The starting design is a nanobody that sits with all three CDR loops against its target, a bacterial plasmid stabilization system protein.

Target sequence: MYKIEVTKAFQEDIGRLDRKVARLVLDKAEWIAEHPEAARFPLRHMPEDLRGLHKYRAGDYRMFFWIAHERQHMVLYRVLHRSEAYRQLGL

Starting nanobody sequence: QVQLVESGGGLVQAGGSLRLSCAASGSIAPSLSMGWYRQAPGKQRELVATINIVGILDYADSVKGRFTISRDNAKNTVYLQMNSLKPEDTAVYYCRHVVLDGGRRVGYWGQGTQVTVSS

The two are predicted to dock like this:
């Protein structure tokens, strides 16, 4: 299982979610950390600092993360409502 | 507040080597990306090399095979090894870190270090 790292922004994002949604997001993050090969296609056309970023859709929410295979880490970047994800990231 | 401290610039003969370094201070958050840009007189600032939080590299075509970016995450420091330098590499080299601050992506620049390659 890959080690899960989180950004401070992700911690703040998760804290704003309804408890049931937060649980769903964190359960999926753990599943991906156990199956990192399942994250196969990073988002296209991302700015340089966000290259390799992946998106998982959880209802109206989007979880953004990286897989760092060389360190065997998963890095949780943000979890945003789909409308906020578009506004902040163009996604 | 993040402060970037660059070092390693100078004057060198064509074919020579220099190693630039850039340490970020004042921030404990990992950078989303670190890298180097350069600006020659009368030209726009251009990307030279970057490395992001998960190790993805990006190099300008003009420096591929000659320049190598690396990092030391424990020191929050990025390096640029410049080999086989050419007069056209003469520029001010700027360190850049992009960090996540309060949910915003914020780019910080160093003051720049002059690299001059004589023929």
């Amino acid at each position: 299982m890959y080690k899960i790292e989180v950004t401070k922004a992700f911690q703040e994002d998760i804290g704003r979610l309804d408890r049931k949604v937060a649980r769903l997001v964190l359960d999926k993050a753990e599943w991906i950390a156990e199956h990192p090969e399942a994250a196969r296609f990073p988002l296209r056309h991302m700015p340089e600092d966000l290259r390799g970023l992946h998106k998982y859709r959880a209802g109206d929410y989007r979880m953004f993360f990286w897989i760092a295979h060389e360190r065997q880490h998963m890095v949780l970047y943000r979890v945003l409502h789909r409308s906020e994800a578009y506004r902040q990231l163009g996604l | 507040q993040v402060q970037l401290v660059e070092s390693g610039g100078g004057l060198v003969q064509a074919g020579g080597s220099l190693r630039l370094s850039c340490a970020a201070s004042g921030s404990i958050a990992p950078s989303l990306s670190m890298g180097w840009y350069r600006q020659a007189p009368g030209k726009q600032r251009e990307l030279v090399a970057t490395i992001n939080i998960v190790g993805i590299l990006d190099y300008a075509d003009s420096v591929k095979g000659r320049f190598t970016i690396s990092r030391d995450n424990a020191k929050n420091t990025v390096y640029l090894q410049m080999n086989s330098l050419k007069p056209e590499d003469t520029a001010v080299y700027y360190c850049r870190h992009v960090v996540l601050d309060g949910g915003r992506r914020v780019g910080y620049w160093g003051q720049g270090t002059q690299v001059t390659v004589s023929s």

Residues are numbered sequentially along each chain, without an antibody numbering scheme. All structures and effects on binding described here come from a prediction model, and none has been tested in a laboratory.

The binder gathers S33, T50, V98 and R105 around the acidic E48 and D49 of a target loop, while N52, I56 and D58 meet nearby target R51. On the target's strands, binder I53 and V54 rest against W66, and L32 and L100 against Y77. Each round changes the binder and compares it with the reference, the best design so far.

## Round 1: position 103

With G103->R, is binding to the target tightened or loosened? Tightened, the prediction suggests.

This CDR3 glycine offers only a backbone hydrogen bond to target R78. Arginine instead forms salt bridges with target E12 and D13 and packs against R16 and R78. Reaching the acids probably outweighs both the nearby positive charges and the loss of binder I53's backbone hydrogen bond to target R71. This design becomes the reference.

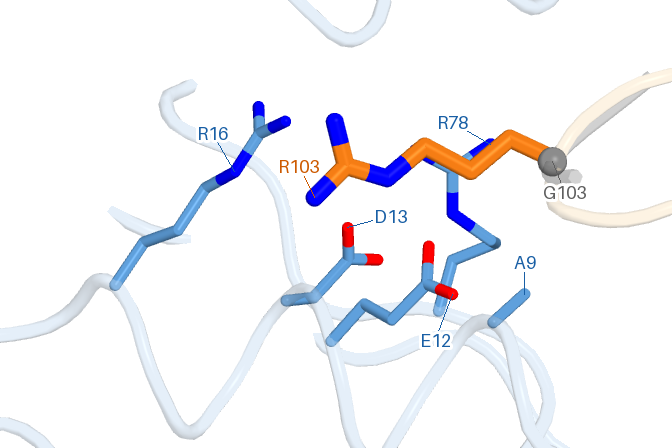
G103->R near target E12, D13, R16 and R78, with the old side chain in gray, the new one in orange and target residues in blue. These views use one predicted model apiece and draw its polar contacts as dashes; the text goes by what most predictions agree on, which may be fewer bonds.

## Round 2: positions 50, 103 and 105

How does T50->N/R103->I/R105->H look for binding? Very poor; predicted binding deteriorates sharply.

In the reference, T50 of CDR2 packs against target E48, while the CDR3 arginines pair with target acids, R103 with E12 and D13 and R105 with D49. The variant cannot be placed reliably, so its contacts are unknown. Removing positive charges that face acids is a plausible cause, though no single change can be blamed. The reference stands.

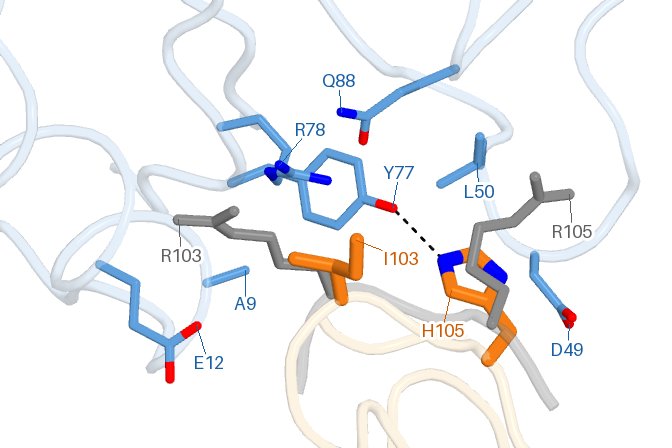
R103->I and R105->H with target E12, D49, L50 and R78.

## Round 3: position 53

Could I53->V give the binder a tighter hold on the target? No, a looser hold is predicted.

Both side chains at this CDR2 position touch target W66, but valine is a carbon smaller and may fill the space less well. Elsewhere, binder Y37 gains a hydrogen bond to target E48 as S33 loses its own, and R103 comes away from target R16. Isoleucine stays.

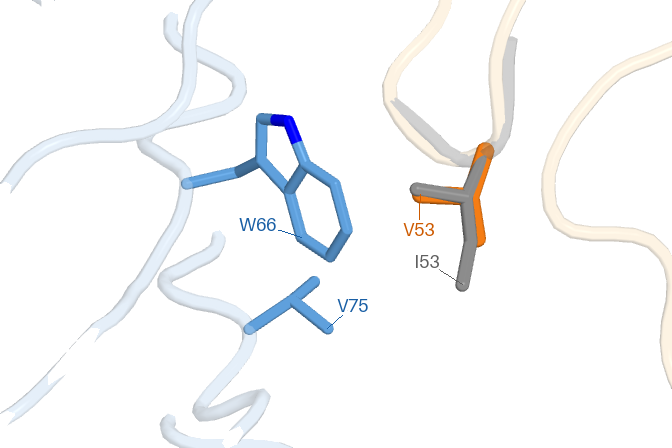
I53->V beside target W66 and V75.

## Round 4: position 100

With L100->I, does binding tighten or loosen? It loosens greatly, according to the model.

Either residue at this CDR3 position lies against target T7 and Y77, and the only contact lost is binder R103's packing on target R78. That hardly explains so large a drop. Isoleucine branches closer to the backbone, which might disturb the loop's shape. The change is dropped.

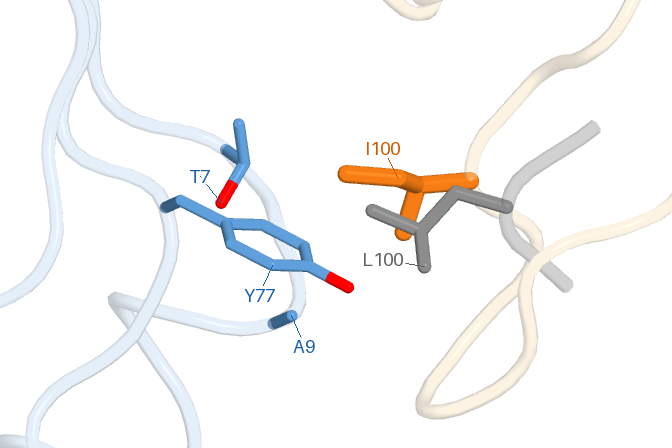
L100->I with target T7, A9 and Y77.

## Round 5: positions 58 and 98

How does D58->T/V98->K look for binding? Very promising: predicted binding improves greatly.

In CDR3, V98 simply packs against target D49, whereas lysine keeps that contact and forms salt bridges with both E48 and D49. In CDR2, threonine replaces D58's salt bridge to target R51 with a hydrogen bond and also touches E48. Binder L47, T50 and N52 gain contacts with E48 too, although V54 leaves target V75.

Adding a positive charge and removing a negative one both plausibly suit this acidic loop, but their shares cannot be separated. Both enter the reference.

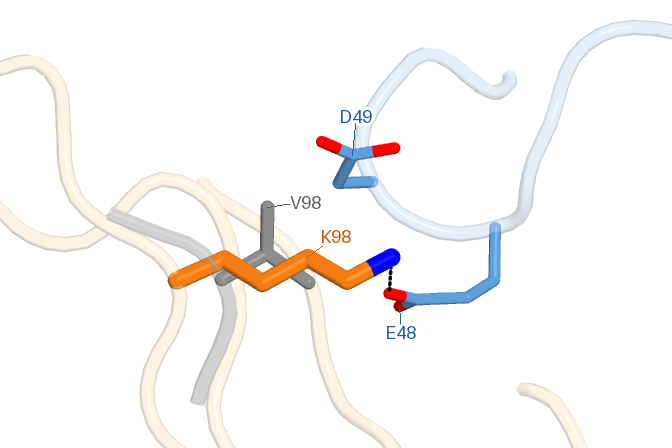
V98->K beside target E48 and D49.

## Round 6: positions 33 and 52

Could S33->R/N52->V strengthen the binder's hold? No, the modelled hold is far looser.

S33 in CDR1 hydrogen-bonds to target E48, N52 in CDR2 bonds to the backbone of target E48 and R51, and both pack against D49. After the changes, the binder sits differently, with arginine only grazing D49 and valine finding no lasting partner. Arginine may be too long despite its suitable charge, and valine's side chain cannot form hydrogen bonds. Neither is kept.

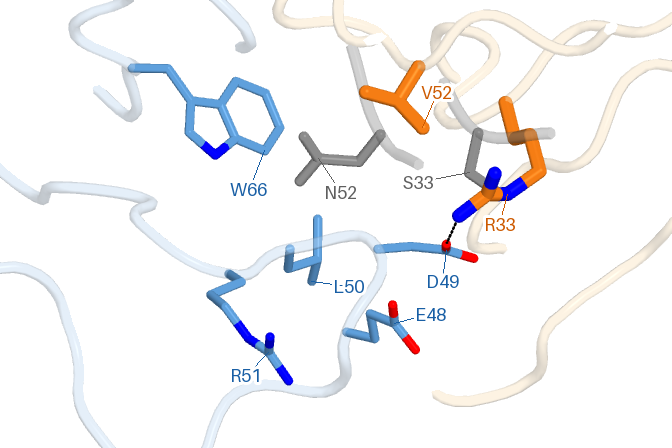
S33->R and N52->V with target E48, D49 and R51.

## Round 7: positions 33 and 50

With S33->N/T50->K, is binding tightened or loosened? Loosened, by the look of the prediction.

Asparagine moves position 33's hydrogen bond from target E48 to D49, and lysine replaces T50's hydrogen bond and packing at E48 with a salt bridge. Binder L32, I53 and R71 gain contacts with target W66, V75 and E70, respectively, but binder L47 and N52 lose contacts with the acidic pair. The larger side chains may spoil a close fit there. The reference is unchanged.

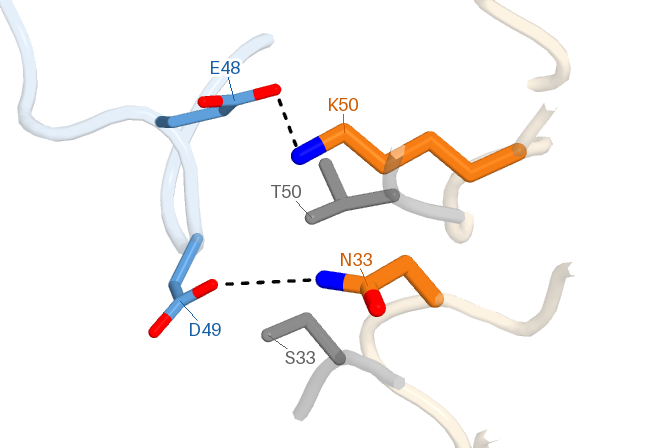
S33->N and T50->K facing target E48 and D49.

## Round 8: positions 50 and 54

How does T50->S/V54->T look for binding? Poor; computed binding deteriorates.

Serine keeps the hydrogen bond to target E48 but, lacking threonine's methyl group, no longer packs against it. Further along CDR2, threonine touches target W66 and A68 as valine does, yet brings a hydroxyl to a nonpolar surface. Either could account for the decline, and both are discarded.

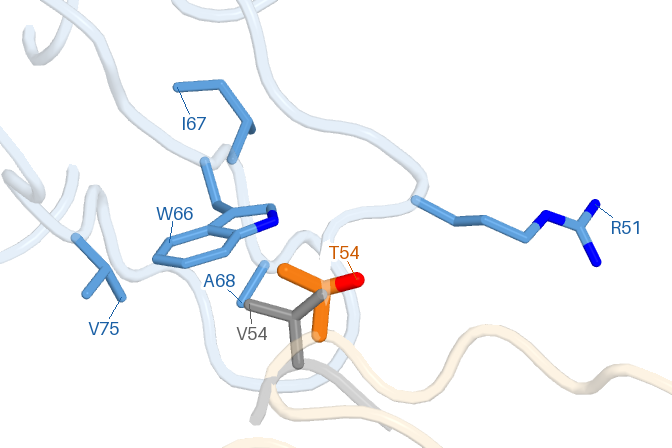
V54->T near target W66, A68 and V75.

## Round 9: position 57

Could L57->I give the binder a tighter hold? No, the predicted hold stays similar.

This CDR2 residue only brushes target R51 in either form, so its side-chain shape probably matters little to the interface. Leucine remains.

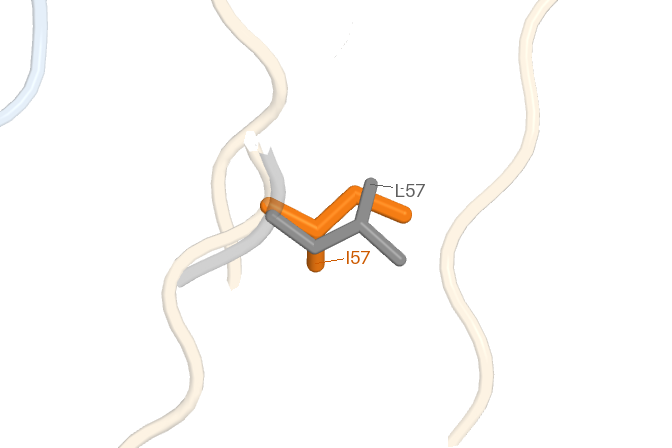
L57->I, with no target residue close enough to be drawn.

## Round 10: positions 98 and 103

With K98->Y/R103->K, does binding tighten or loosen? It is predicted to loosen markedly.

Tyrosine lies against target E48 and D49 but cannot reproduce K98's salt bridges. Binder L47, T50 and N52 also lose contacts with E48, while Y37 gains a hydrogen bond to it. Lysine at 103 keeps the arginine's current contacts, bridging to target D13 and packing on A9 and R78. The lost charge at 98 is thus the likelier cause, though it is not tested alone. The reference stands.

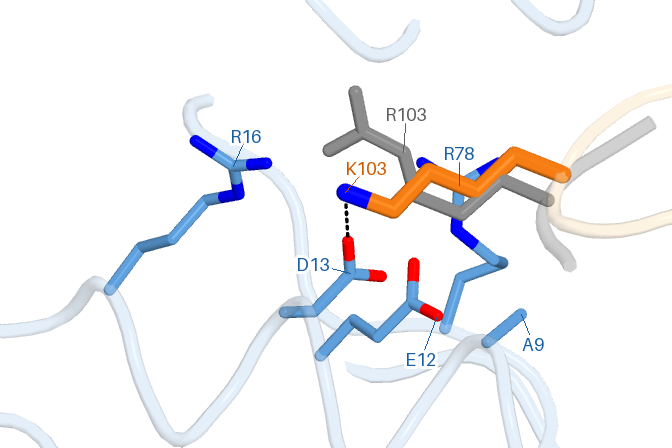
R103->K among target A9, D13, R16 and R78.

## Round 11: positions 52 and 103

How does N52->Y/R103->K look for binding? Very poor, with a steep predicted decline.

Lysine again preserves the contacts at 103. Tyrosine hydrogen-bonds to target E48 and packs against E48 and R51, but gives up N52's bonds to their backbone. Binder S33 and L47 lose their contacts with the acidic pair, while L32, I53 and V54 gain packing elsewhere. The ring may crowd the target loop, although a cost from lysine cannot be excluded. Neither change is carried forward.

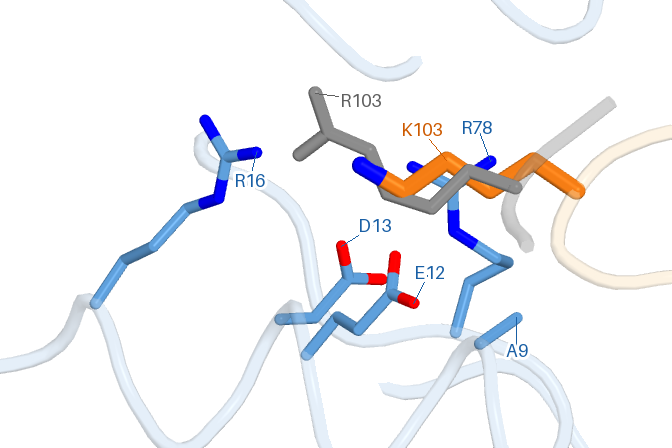
R103->K with target A9, E12, D13 and R78.

## Round 12: positions 33 and 52

Could S33->Y/N52->R tighten the binder's hold? No, a much looser hold is expected.

The model finds no dependable placement, leaving no new contacts to compare with those S33 and N52 make along target E48, D49 and R51. Both replacements are much larger, which fits the idea that this spot favors compact polar residues. The reference keeps serine and asparagine.

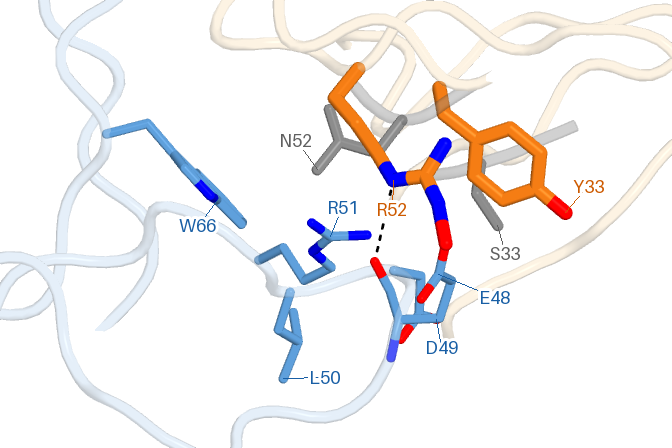
S33->Y and N52->R with target E48, D49 and R51.

## Round 13: positions 30, 53 and 100

With P30->D/I53->L/L100->Y, is binding tightened or loosened? Tightened, judging by the model.

P30 in CDR1 has no stable partner. Aspartate packs against target T7 and K8 and hydrogen-bonds to the backbone of K8 and A9, at the start of a helix, where exposed amides often welcome a negative side chain. Leucine at 53 shifts from target W66 to V75. Tyrosine at 100 moves from target T7 and Y77 to A9 and R78, hydrogen-bonding to the latter.

Binder L32 gains packing on target Y77, V54 trades A68 for V75, and R105 bonds to the backbone of target L89. Binder N52 loses its bond to E48's backbone, but the like-charged R71 residues of the two chains move apart. The credit belongs to the set, and all three changes join the reference.

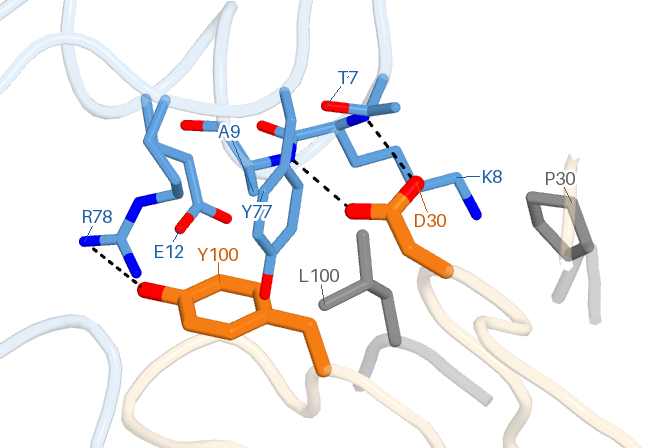
P30->D and L100->Y with target T7, K8, A9, Y77 and R78.

## Round 14: position 100

How does Y100->N look for binding? Unremarkable, with predicted binding about the same.

Asparagine gives up tyrosine's contacts with target A9 and R78, instead packing on and hydrogen-bonding to Y77. Binder T58 regains packing on target E48, and R103 recovers a salt bridge to D13, at the price of nearing R16. These exchanges appear to balance, suggesting that the ring is not essential. Tyrosine stays.

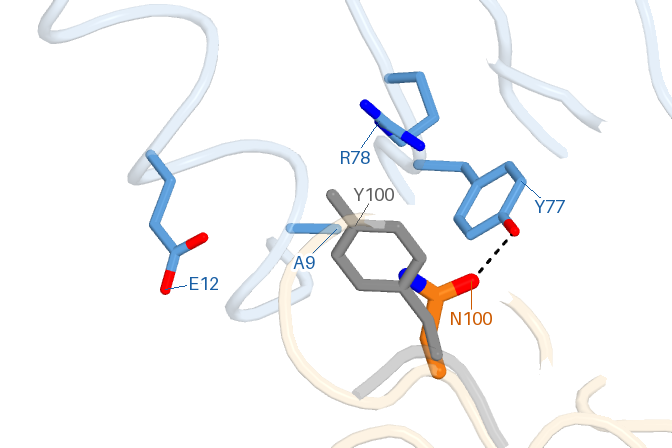
Y100->N near target A9, Y77 and R78.

## Round 15: positions 29, 30 and 33

Could A29->W/D30->Y/S33->Y give the binder a firmer hold? No, the computed hold is far looser.

In the reference, A29 only skims target K8, D30 bonds to the start of the helix, and S33 bonds to target E48. With three aromatic residues in CDR1, no trustworthy complex emerges. Crowding and lost hydrogen bonds are both plausible causes, but the individual effects are unknown. All three are discarded.

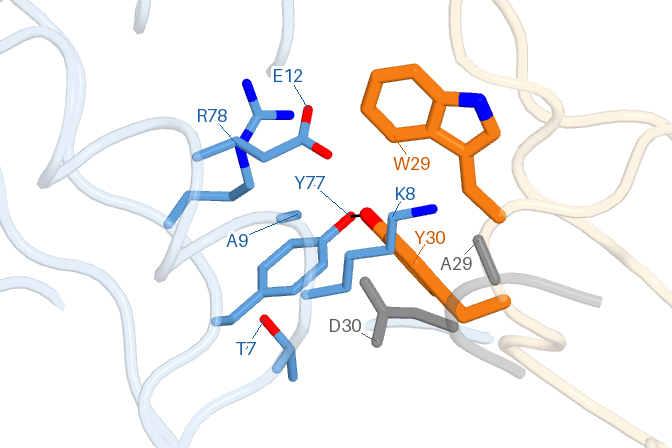
A29->W and D30->Y near target T7, K8 and A9.

## Round 16: position 32

With L32->W, is binding tightened or loosened? Greatly loosened, the prediction indicates.

Leucine in CDR1 packs against target Y77, and tryptophan extends that contact to T7, A9 and W66. However, binder T50 loses its hydrogen bond to target E48, Y100 its packing on R78, and R105 its bond to the backbone of L89. The large ring seems to win local contact by displacing the rest of the interface. Leucine is retained.

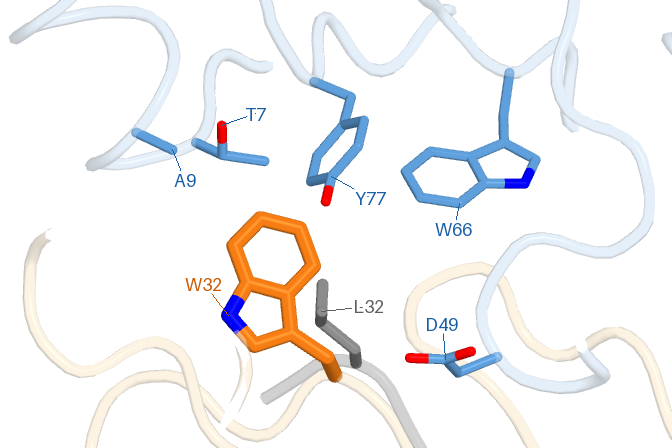
L32->W among target T7, A9, W66 and Y77.

## What this target wants

The best design is the one from round 13, carrying P30->D/I53->L/D58->T/V98->K/L100->Y/G103->R. Its interface is modelled with confidence, and it is predicted to bind far better than the start.

Final nanobody sequence: QVQLVESGGGLVQAGGSLRLSCAASGSIADSLSMGWYRQAPGKQRELVATINLVGILTYADSVKGRFTISRDNAKNTVYLQMNSLKPEDTAVYYCRHKVYDGRRRVGYWGQGTQVTVSS

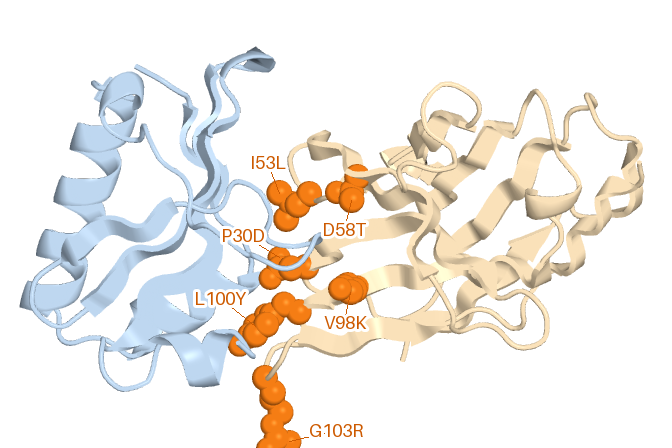
The whole final complex, with the target in pale blue, the binder in pale orange and side chains that differ from the start as orange spheres.

The predictions center on the target's E48 and D49. They favor long, positive binder side chains at 98 and 105, with compact polar ones at S33, T50 and N52. Framework L47 adds packing, and neutral T58 hydrogen-bonds to target R51. Most of this evidence comes from combined changes, so it supports the arrangement more firmly than any one residue.

Against target W66, V75 and Y77, the predictions favor moderately sized nonpolar residues, here binder L32, L53 and V54. Aspartate at 30 appears to suit the start of the target's helix. Position 100 accepts tyrosine or asparagine about equally. Arginine at 103 improves predicted binding when introduced, although it has no steady contact in the final model.

The predictions argue against larger side chains at 33 and 52, tryptophan at 32, valine at 53, isoleucine at 100 and the removal of positive charge facing the acidic loop. They favor new contacts that leave the close fit around target E48 and D49 largely intact.